Substitutions in a minibinder against an Aspergillus ABM domain-containing protein

The target was an ABM domain-containing protein from Aspergillus.

Target sequence: MSENLQFFTDLDPENPFTKQVQQTRGPVTLVNTFIVPQGKMDEFLRVWKDDAAFMKAQPGFLSAQLYRGVESNVIINVANWETSANLANAVLSSYFQENLKRYPEGLKICPQLLEKMAIPNLCTA

Starting minibinder: SQYAPEFNAIFKKNLREILREIIPSEKETDEAVEKLYQIADDSGDPDKFFEIQAIAASLAAAQ

Predicted complex (target, then binder):
């Protein structure tokens, strides 16, 4: 695993984010969970703001909303993209890869790439 | 390749842009891109593409 990927974990190791983002899909939602070390929230947010500004300018970016866990140092970003290829392009950029190095030591990142499900009478896709 | 053609193209394009900062020859850059792509594709490890990209980006940034 590369040093940049040492911060990452996957909820489903058989289908890691790096595999998911390589599939032809769209629209997709990235739910990116961050476990921020105690006392490092301001440092994390400074870096995240630069990441978000970059991502907002990328082709296929649709939206993002940042959430903080109640009484928690857990941060979740929910971002919508037109296609998985659009997201892959953004993540593969040298800017994004170099910016990862700025995050505070001990940060854990758990990305999951999702598609809406259609469940009759309950959920639309 | 077990990966979408669009991803393969995006990977090669991004890697080429980075390696051009390090390797002055267009021919040598294109050869390196293809070789590194093949290493990643043959590995069976989806992380490998991102590891190669990260290393290349770090080398270019150190210039």
């Amino acid at each position: 695993m590369s040093e940049n990927l040492q911060f990452f974990t996957d909820l489903d190791p058989e289908n890691p984010f790096t595999k998911q983002v390589q599939q032809t899909r769209g629209p997709v939602t990235l739910v990116n969970t961050f476990i921020v070390p105690q006392g490092k929230m301001d440092e994390f947010l400074r870096v995240w703001k630069d990441d978000a500004a970059f991502m907002k300018a990328q082709p296929g970016f649709l939206s993002a909303q940042l959430y903080r866990g109640v009484e928690s140092n857990v941060i979740i970003n929910v971002a919508n993209w037109e296609t998985s290829a659009n997201l892959a392009n953004a993540v593969l950029s040298s800017y994004f890869q170099e910016n990862l190095k700025r995050y505070p030591e001990g940060l854990k990142i758990c990305p999951q790439l999702l598609e809406k499900m259609a469940i009759p009478n309950l959920c639309t896709a | 390749s077990q990966y979408a053609p669009e991803f393969n193209a995006i990977f090669k394009k991004n890697l080429r842009e980075i390696l051009r900062e390090i390797i002055p020859s267009e021919k040598e850059t294109d050869e390196a891109v293809e070789k590194l792509y093949q290493i990643a594709d043959d590995s069976g490890d989806p992380d490998k593409f991102f590891e190669i990209q990260a290393i290349a980006a770090s080398l270019a940034a150190a210039q």

All structures and binding outcomes described here are predictions from modelled complexes of target and binder, and none was measured.

The first mutant was Phe11Leu, in the binder's first helix, where the phenylalanine lay against the target's Leu92. Predicted binding became far worse than for the starting design. The leucine only grazed Leu92, and the binder's Asn14 lost its hydrogen bond to the target's Asn89. Leucine is hydrophobic too, but it probably lacked the reach and breadth to fill the space left by the ring.

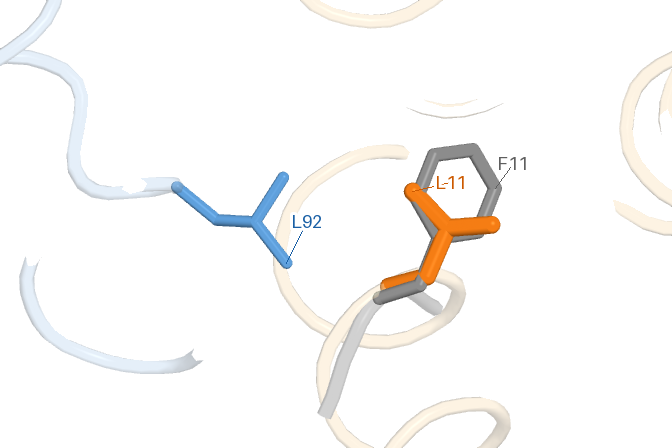
Phe11Leu beside the target's Leu92, with the old side chain in gray, the new one in orange and target residues in blue. Only one of the repeated predictions is pictured each time, with dashes for its possible hydrogen bonds; the text goes by what most predictions agree on, which may be fewer bonds.

Pro46Asp changed a proline in the binder's third helix that rested on the target's Thr18 and Lys19 and hydrogen-bonded through its backbone to Gln22. Against the starting design, the prediction was a tie, and proline stayed. The aspartate kept the contacts with Thr18 and Lys19 but not the hydrogen bond. A negative charge near Lys19 may have offset that loss.

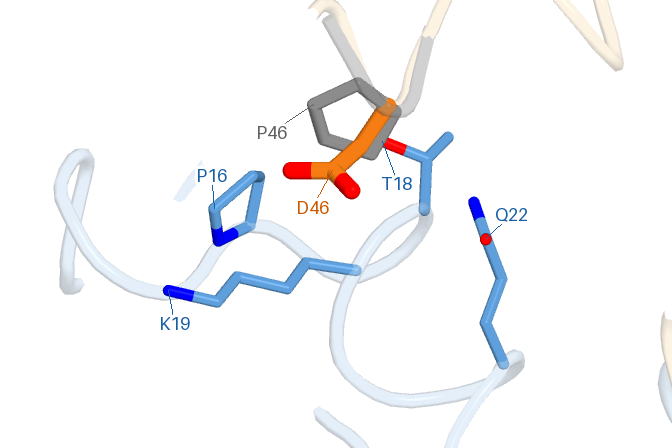
Pro46Asp with the target's Pro16, Thr18, Lys19 and Gln22.

The next mutant combined Asp47Arg and Phe50Met in the third helix. Asp47 touched the target's Leu5 and hydrogen-bonded to Thr18, while Phe50 sat among Thr18, Val21, Val91 and Leu92. Modelled binding deteriorated sharply, and the binder could not be placed reliably on the target. Reversing a charge and removing a ring from a hydrophobic patch could each do harm, so the blame could not be divided.

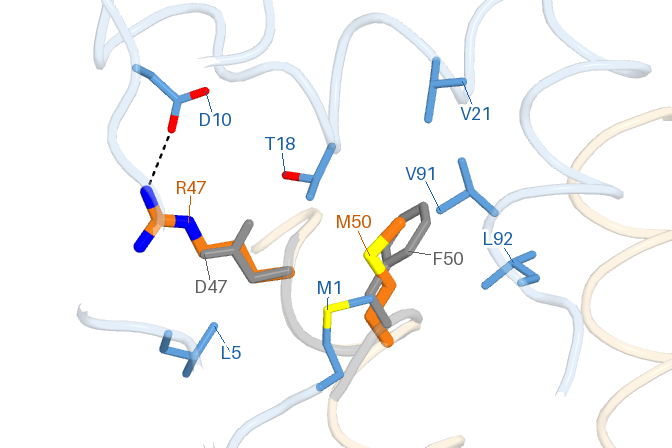
Asp47Arg and Phe50Met with the target's Leu5, Thr18, Val21, Val91 and Leu92.

Ala4Asn lay in the loop before the binder's first helix, where the alanine made a backbone-to-backbone hydrogen bond with the target's Gln22. This mutant was predicted to bind better, and it became the best design so far. The asparagine bonded to the backbone of Gln22 and also to Thr24, in an adjoining target loop. Its amide offers hydrogen bonding that a methyl group cannot, which probably suited this polar edge of the site.

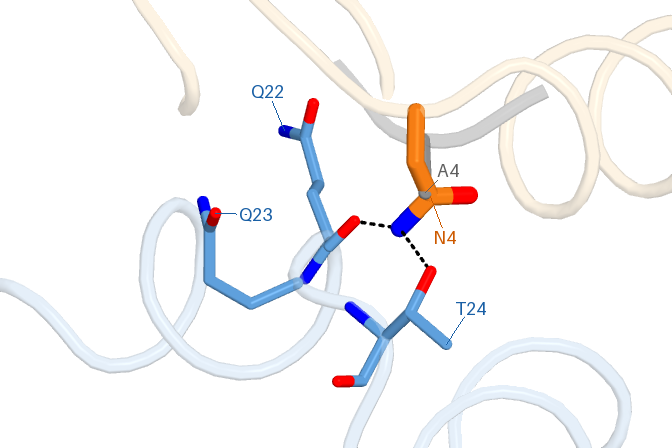
Ala4Asn with the target's Gln22, Gln23 and Thr24.

On that background, Phe7His replaced a first-helix ring that nestled against the target's Gln22, Ala88 and Leu92. I would call this a heavy loss for predicted binding. The model gave no trustworthy arrangement of the complex. Histidine is aromatic but smaller and much more polar, and was presumably a poor partner for the nonpolar side chains of Ala88 and Leu92.

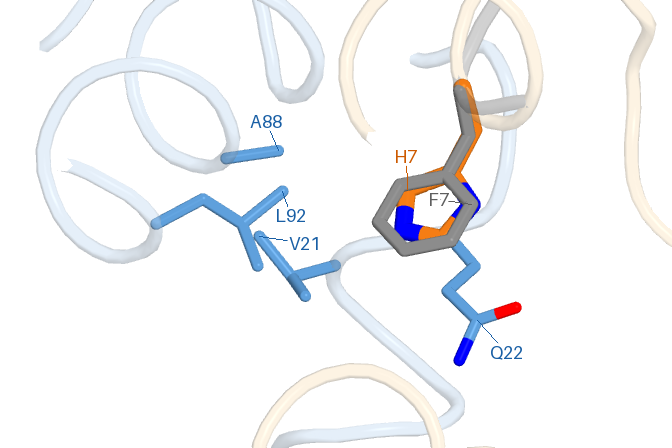
Phe7His laid onto the earlier design's pose, with the target's Val21, Gln22, Ala88 and Leu92.

Phe7Leu put an aliphatic side chain in place of the same ring, between the target's Gln22, Ala88 and Leu92. Its computed effect on binding was severely detrimental, and again the binder's position was uncertain. Taken with the histidine, this suggested that neither aromaticity nor hydrophobicity was enough alone, and that the site favored a large, flat, nonpolar group.

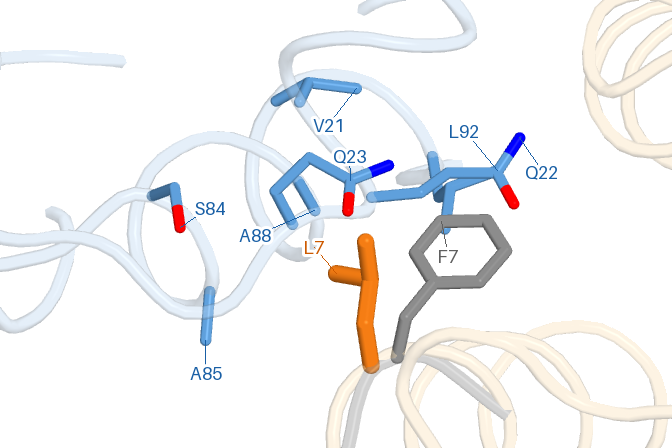
Phe7Leu laid onto the earlier design's pose, with target residues including Gln22, Ala88 and Leu92.

Glu6Ala shortened a first-helix side chain that leaned on the target's Ala85. Here, predicted binding got much worse. The alanine scarcely reached Ala85, although the binder's Ile55 picked up a contact with the target's Met1. Glutamate's length or charge may have mattered, but so small a change in contacts did not explain so large a drop.

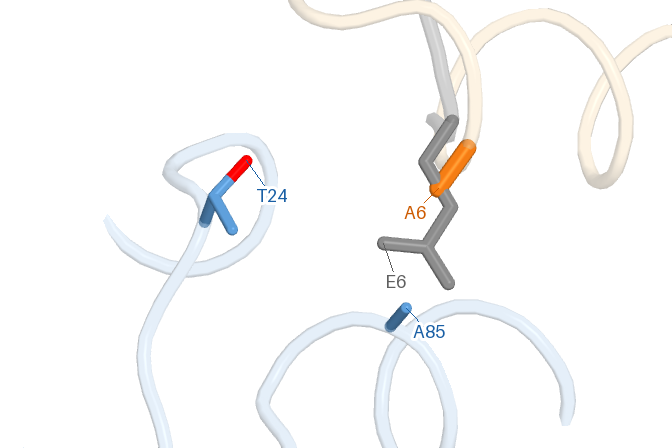
Glu6Ala with the target's Thr24 and Ala85.

Ile18Leu and Gln53Lys came together. Ile18, in the first helix, touched the target's Ser94, while Gln53, in the third, lay against Leu92 and Gln97 and hydrogen-bonded to the Leu92 backbone. The computed comparison went overwhelmingly to the best design so far. No dependable complex emerged for the mutant. A charge beside Leu92 may have been unwelcome, or the different branching of leucine may have upset the packing, but neither was tried alone.

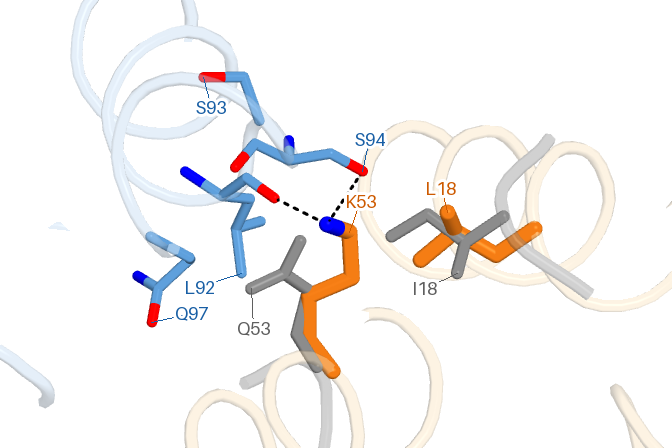
Ile18Leu and Gln53Lys with the target's Leu92, Ser93, Ser94 and Gln97.

Ala54Gly removed a methyl group in the third helix that just brushed the target's Gln97. Predicted binding improved, and the glycine was carried forward alongside Asn4. It made only faint contact with the target's Ser2 and Gln97, so the contacts offered no clear explanation. Glycine usually destabilizes a helix, but here the lack of a side chain may have let the surfaces settle together more comfortably.

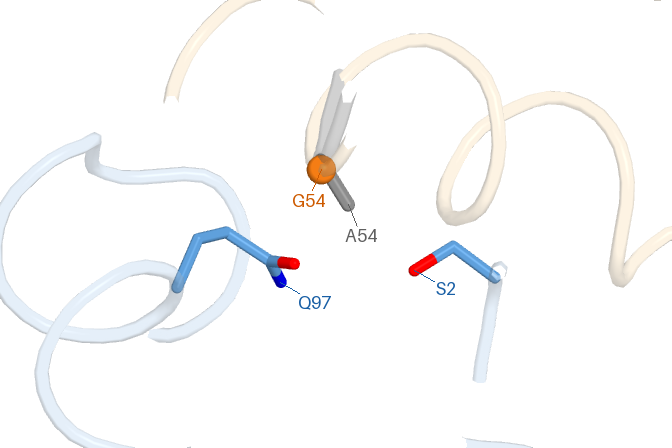
Ala54Gly with the target's Ser2 and Gln97.

Glu6Tyr and Asn14Gln were both in the first helix. Glu6 rested on the target's Ala85, and Asn14 hydrogen-bonded to Asn89 and touched Leu92. This mutant was expected to bind far less well than the best design so far, and it had no convincing placement on the target. Since alanine at position 6 had also fared badly, losing the glutamate was a reasonable suspicion, though the pair could not prove it.

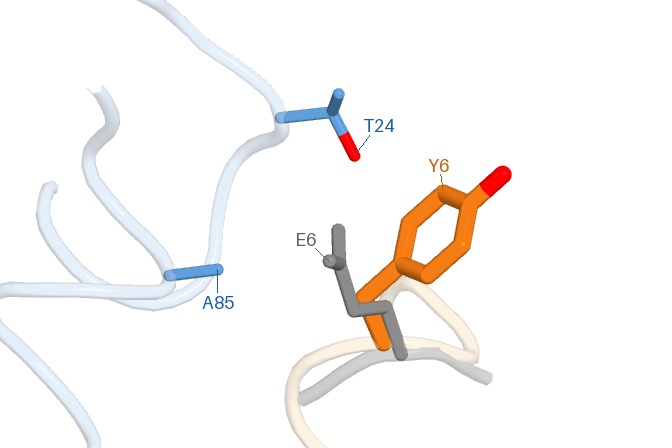
Glu6Tyr laid onto the earlier design's pose, with the target's Thr24 and Ala85.

Glu51Asp trimmed an acidic side chain in the third helix, which by then had only a glancing contact with the target's Ser2. I would call it neutral for predicted binding, and glutamate was retained. The aspartate had no persistent partner on the target. With the charge preserved and little contact to lose, the shorter side chain probably made little difference.

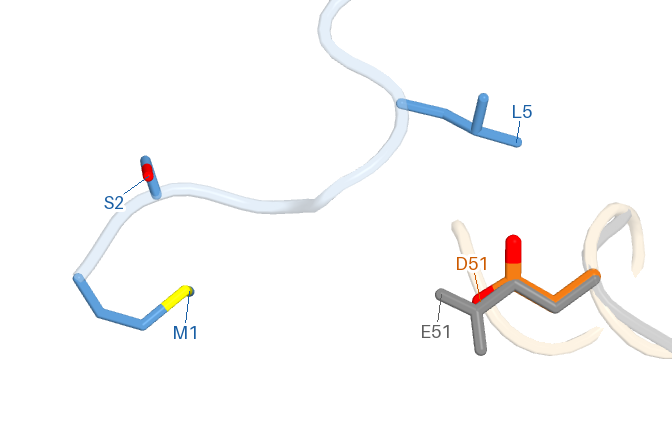
Glu51Asp with the target's Met1, Ser2 and Leu5.

Asn14Gln was then paired with Gln53Val. Both original residues touched the target's Leu92, with Asn14 hydrogen-bonded to Asn89 and Gln53 to the Leu92 backbone. The modelled effect on binding was favorable, and both substitutions joined the best design so far. Gln14 bonded to the backbone as well as the side chain of Asn89, and lay against Leu92 and Ser93. Val53 gave up the hydrogen bond but stayed against Leu92. A longer amide and a compact hydrophobe both made chemical sense, though neither could be credited alone. Glutamine was evidently acceptable at position 14, which pointed further toward Glu6Tyr as the trouble in the earlier pair.

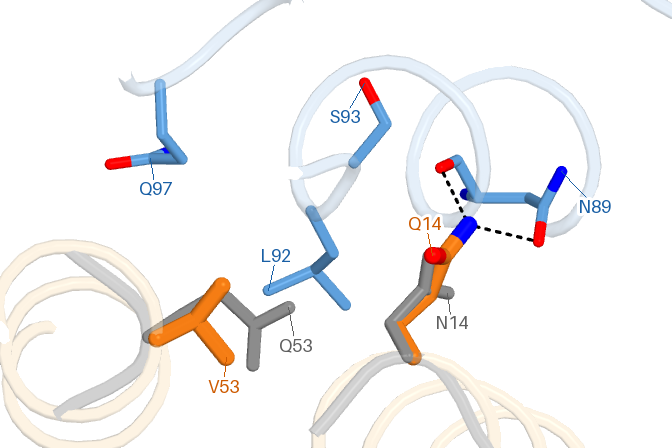
Asn14Gln and Gln53Val with the target's Asn89, Leu92, Ser93 and Gln97.

Ile10Pro and Ile18Val altered the first helix, where Ile10 covered the target's Ala85 and Asn89 and Ile18 met Ser94. With this pair, predicted binding got far worse, and the model could not settle on a bound position. Proline lacks the backbone NH needed within a helix, making it the likelier culprit, although the shorter valine may have contributed.

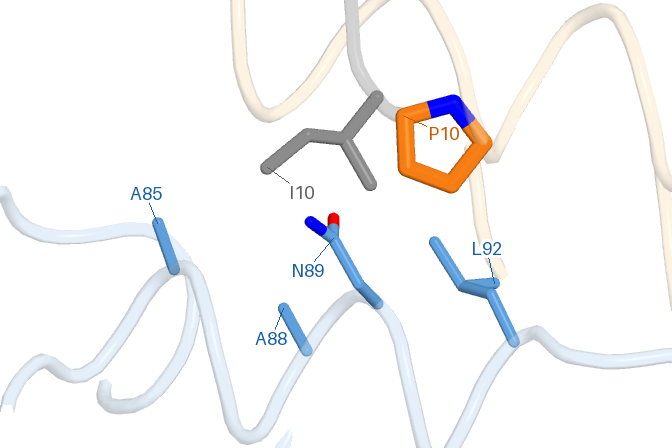
Ile10Pro with the target's Ala85, Ala88, Asn89 and Leu92.

Gln14Leu came with Gly54Thr. Gln14 hydrogen-bonded to the target's Asn89 and touched Leu92 and Ser93, while Gly54 skimmed Gln97 and Glu98. In predicted binding, the best design so far held a large advantage. Leu14 still touched Asn89 and Leu92, but its side chain could not hydrogen-bond, and the binder's Lys13 also lost a bond to Asn89. Thr54 gained one to Gln97. The loss of polar partners for Asn89 was a plausible cause, as was added bulk at position 54.

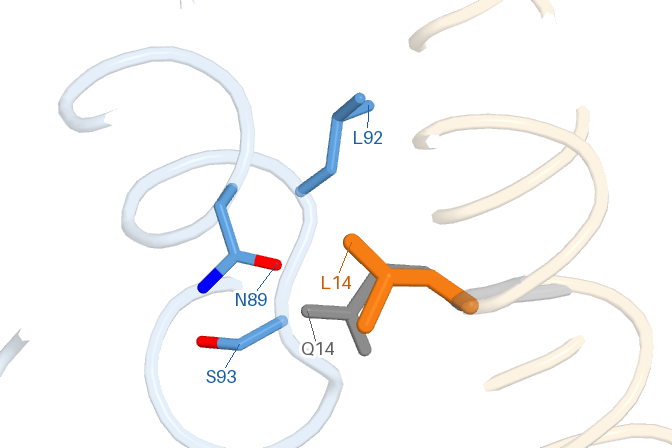
Gln14Leu with the target's Asn89, Leu92 and Ser93.

Ala57Tyr enlarged a third-helix residue that sat against the target's Ser94 and Glu98. Computed binding fell steeply. The tyrosine touched the same residues, but contacts disappeared elsewhere: the binder's Ile18 left Ser94, Lys13 lost its bond to Asn89, and the Ser58 backbone lost its bond to Glu98. The ring probably acted as a wedge where the helices had fitted closely.

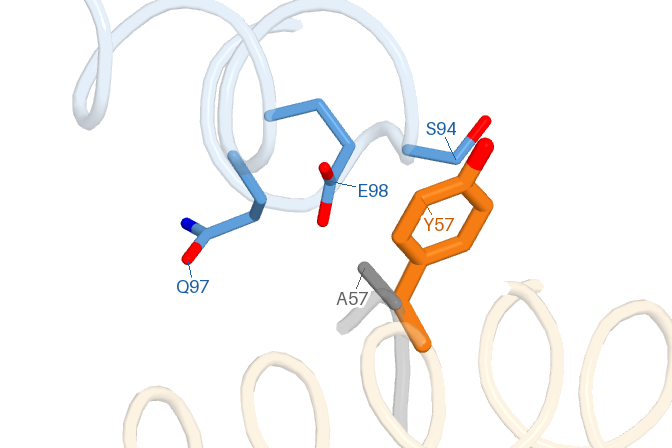
Ala57Tyr with the target's Ser94, Gln97 and Glu98.

Phe49Tyr added a hydroxyl to a third-helix ring that lay against the target's Gln22. The mutant was predicted to bind about as well as the best design so far, and it was not adopted. Tyrosine kept the same contact and formed no new hydrogen bond to the target, suggesting that the ring did the work and the hydroxyl was simply accommodated.

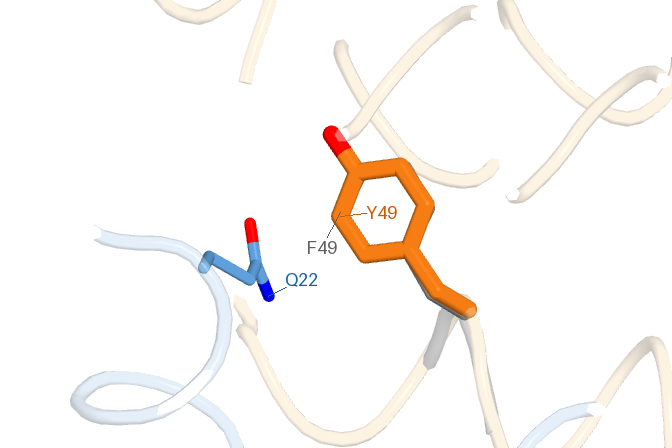
Phe49Tyr with the target's Gln22.

Asn4Tyr and Ile10Met were made together. Asn4 hydrogen-bonded to the target's Thr24 and the Gln22 backbone, and Ile10 lay across Ala85 and Asn89. I would score this as a draw for predicted binding, so the best design so far stood. Tyr4 traded the hydrogen bonds for packing against Gln22 and Gln23, and Met10 kept the isoleucine's partners. The binder's Val53 gained contact with Gln97, while Glu6 left Ala85 and Pro46 lost its backbone bond to Gln22. Gains and losses may have cancelled. That Glu6 could leave Ala85 without a net penalty also hinted that its value lay beyond that contact.

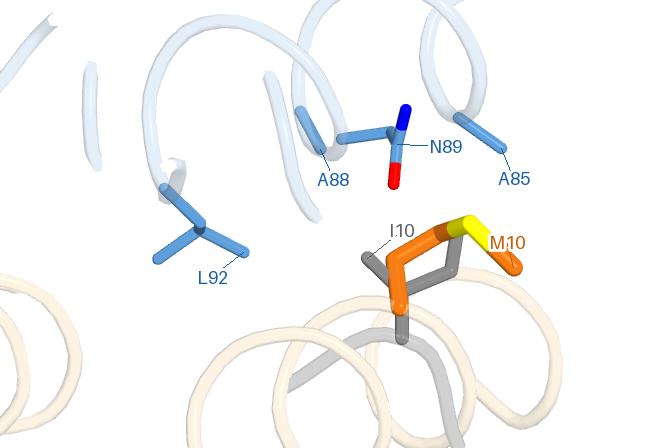
Ile10Met with the target's Ala85, Ala88, Asn89 and Leu92.

Tyr3Trp was combined with Ile10Phe. Tyr3, in the binder's opening loop, no longer had a consistent target contact, and Ile10 still lay across the target's Ala85 and Asn89. The predicted effect on binding was detrimental. Trp3 made only slight contact with Gln22, and Phe10 kept the isoleucine's partners, but the binder's Lys13 lost its hydrogen bond to Asn89. A rigid ring may have crowded Asn89 where flexible methionine had not, though the tryptophan could share the blame.

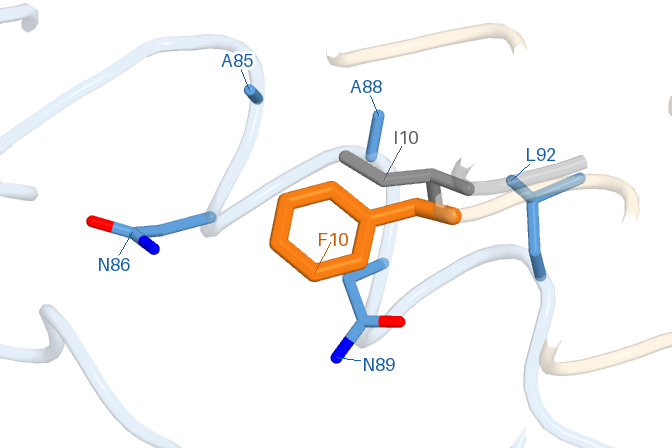
Ile10Phe with the target's Ala85, Asn86, Ala88, Asn89 and Leu92.

Phe11Met returned to the first-helix ring that lay against the target's Leu92. With methionine there, predicted binding got far worse. Like leucine before it, the new side chain hardly met Leu92. As neither a branched nor a long, flexible hydrophobe could stand in, the bulk and flat shape of the ring seemed to be what mattered.

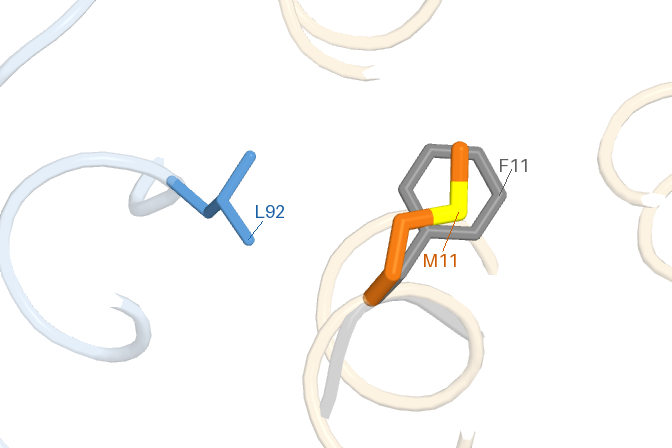
Phe11Met with the target's Leu92.

The best design overall carried Ala4Asn, Asn14Gln, Gln53Val and Ala54Gly. It was predicted to bind far better than the starting design, and its interface was modelled with confidence.

Final minibinder: SQYNPEFNAIFKKQLREILREIIPSEKETDEAVEKLYQIADDSGDPDKFFEIVGIAASLAAAQ

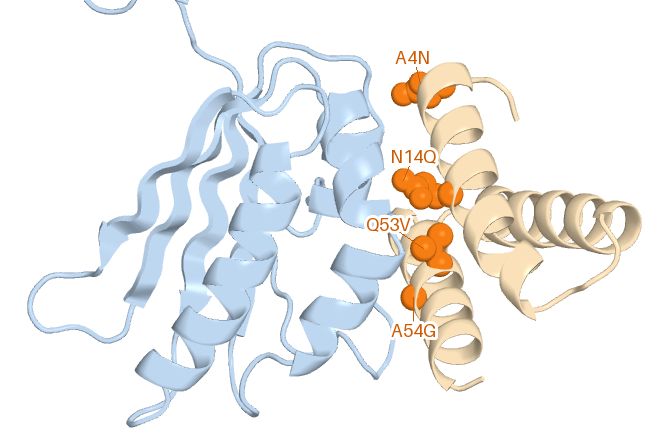
The whole final complex, with the target in pale blue, the binder in pale orange and the side chains that differ from the start as orange spheres.

For this target, the predictions favor a hydrophobic cluster around its Leu92, supplied by the binder's first and third helices through Phe7, Phe11, Phe50 and Val53. The evidence was strongest for phenylalanine at positions 7 and 11, where every replacement was costly. Phe50, which also covered the target's Thr18 and Val21, was only changed as part of a pair. Binder position 10 appeared to suit a nonaromatic hydrophobe such as isoleucine or methionine, and position 49 took either phenylalanine or tyrosine against the target's Gln22.

Around that cluster, the predictions favor polar partners: Gln14 and Lys13 for the target's Asn89, Asp47 for Thr18, Ser58 for Glu98 and Lys101, and Asn4 for Gln22 and Thr24, although tyrosine at position 4 was tolerated in one pair. They also favor keeping the binder's Glu6 and Ile18, for less certain reasons, and small residues at positions 54 and 57, facing the target helix that carries Ser94, Gln97 and Glu98. They argue against shrinking the central rings, adding bulk where the helices fit closely, placing proline within the first helix, or depriving the target's Asn89 of its hydrogen bonds.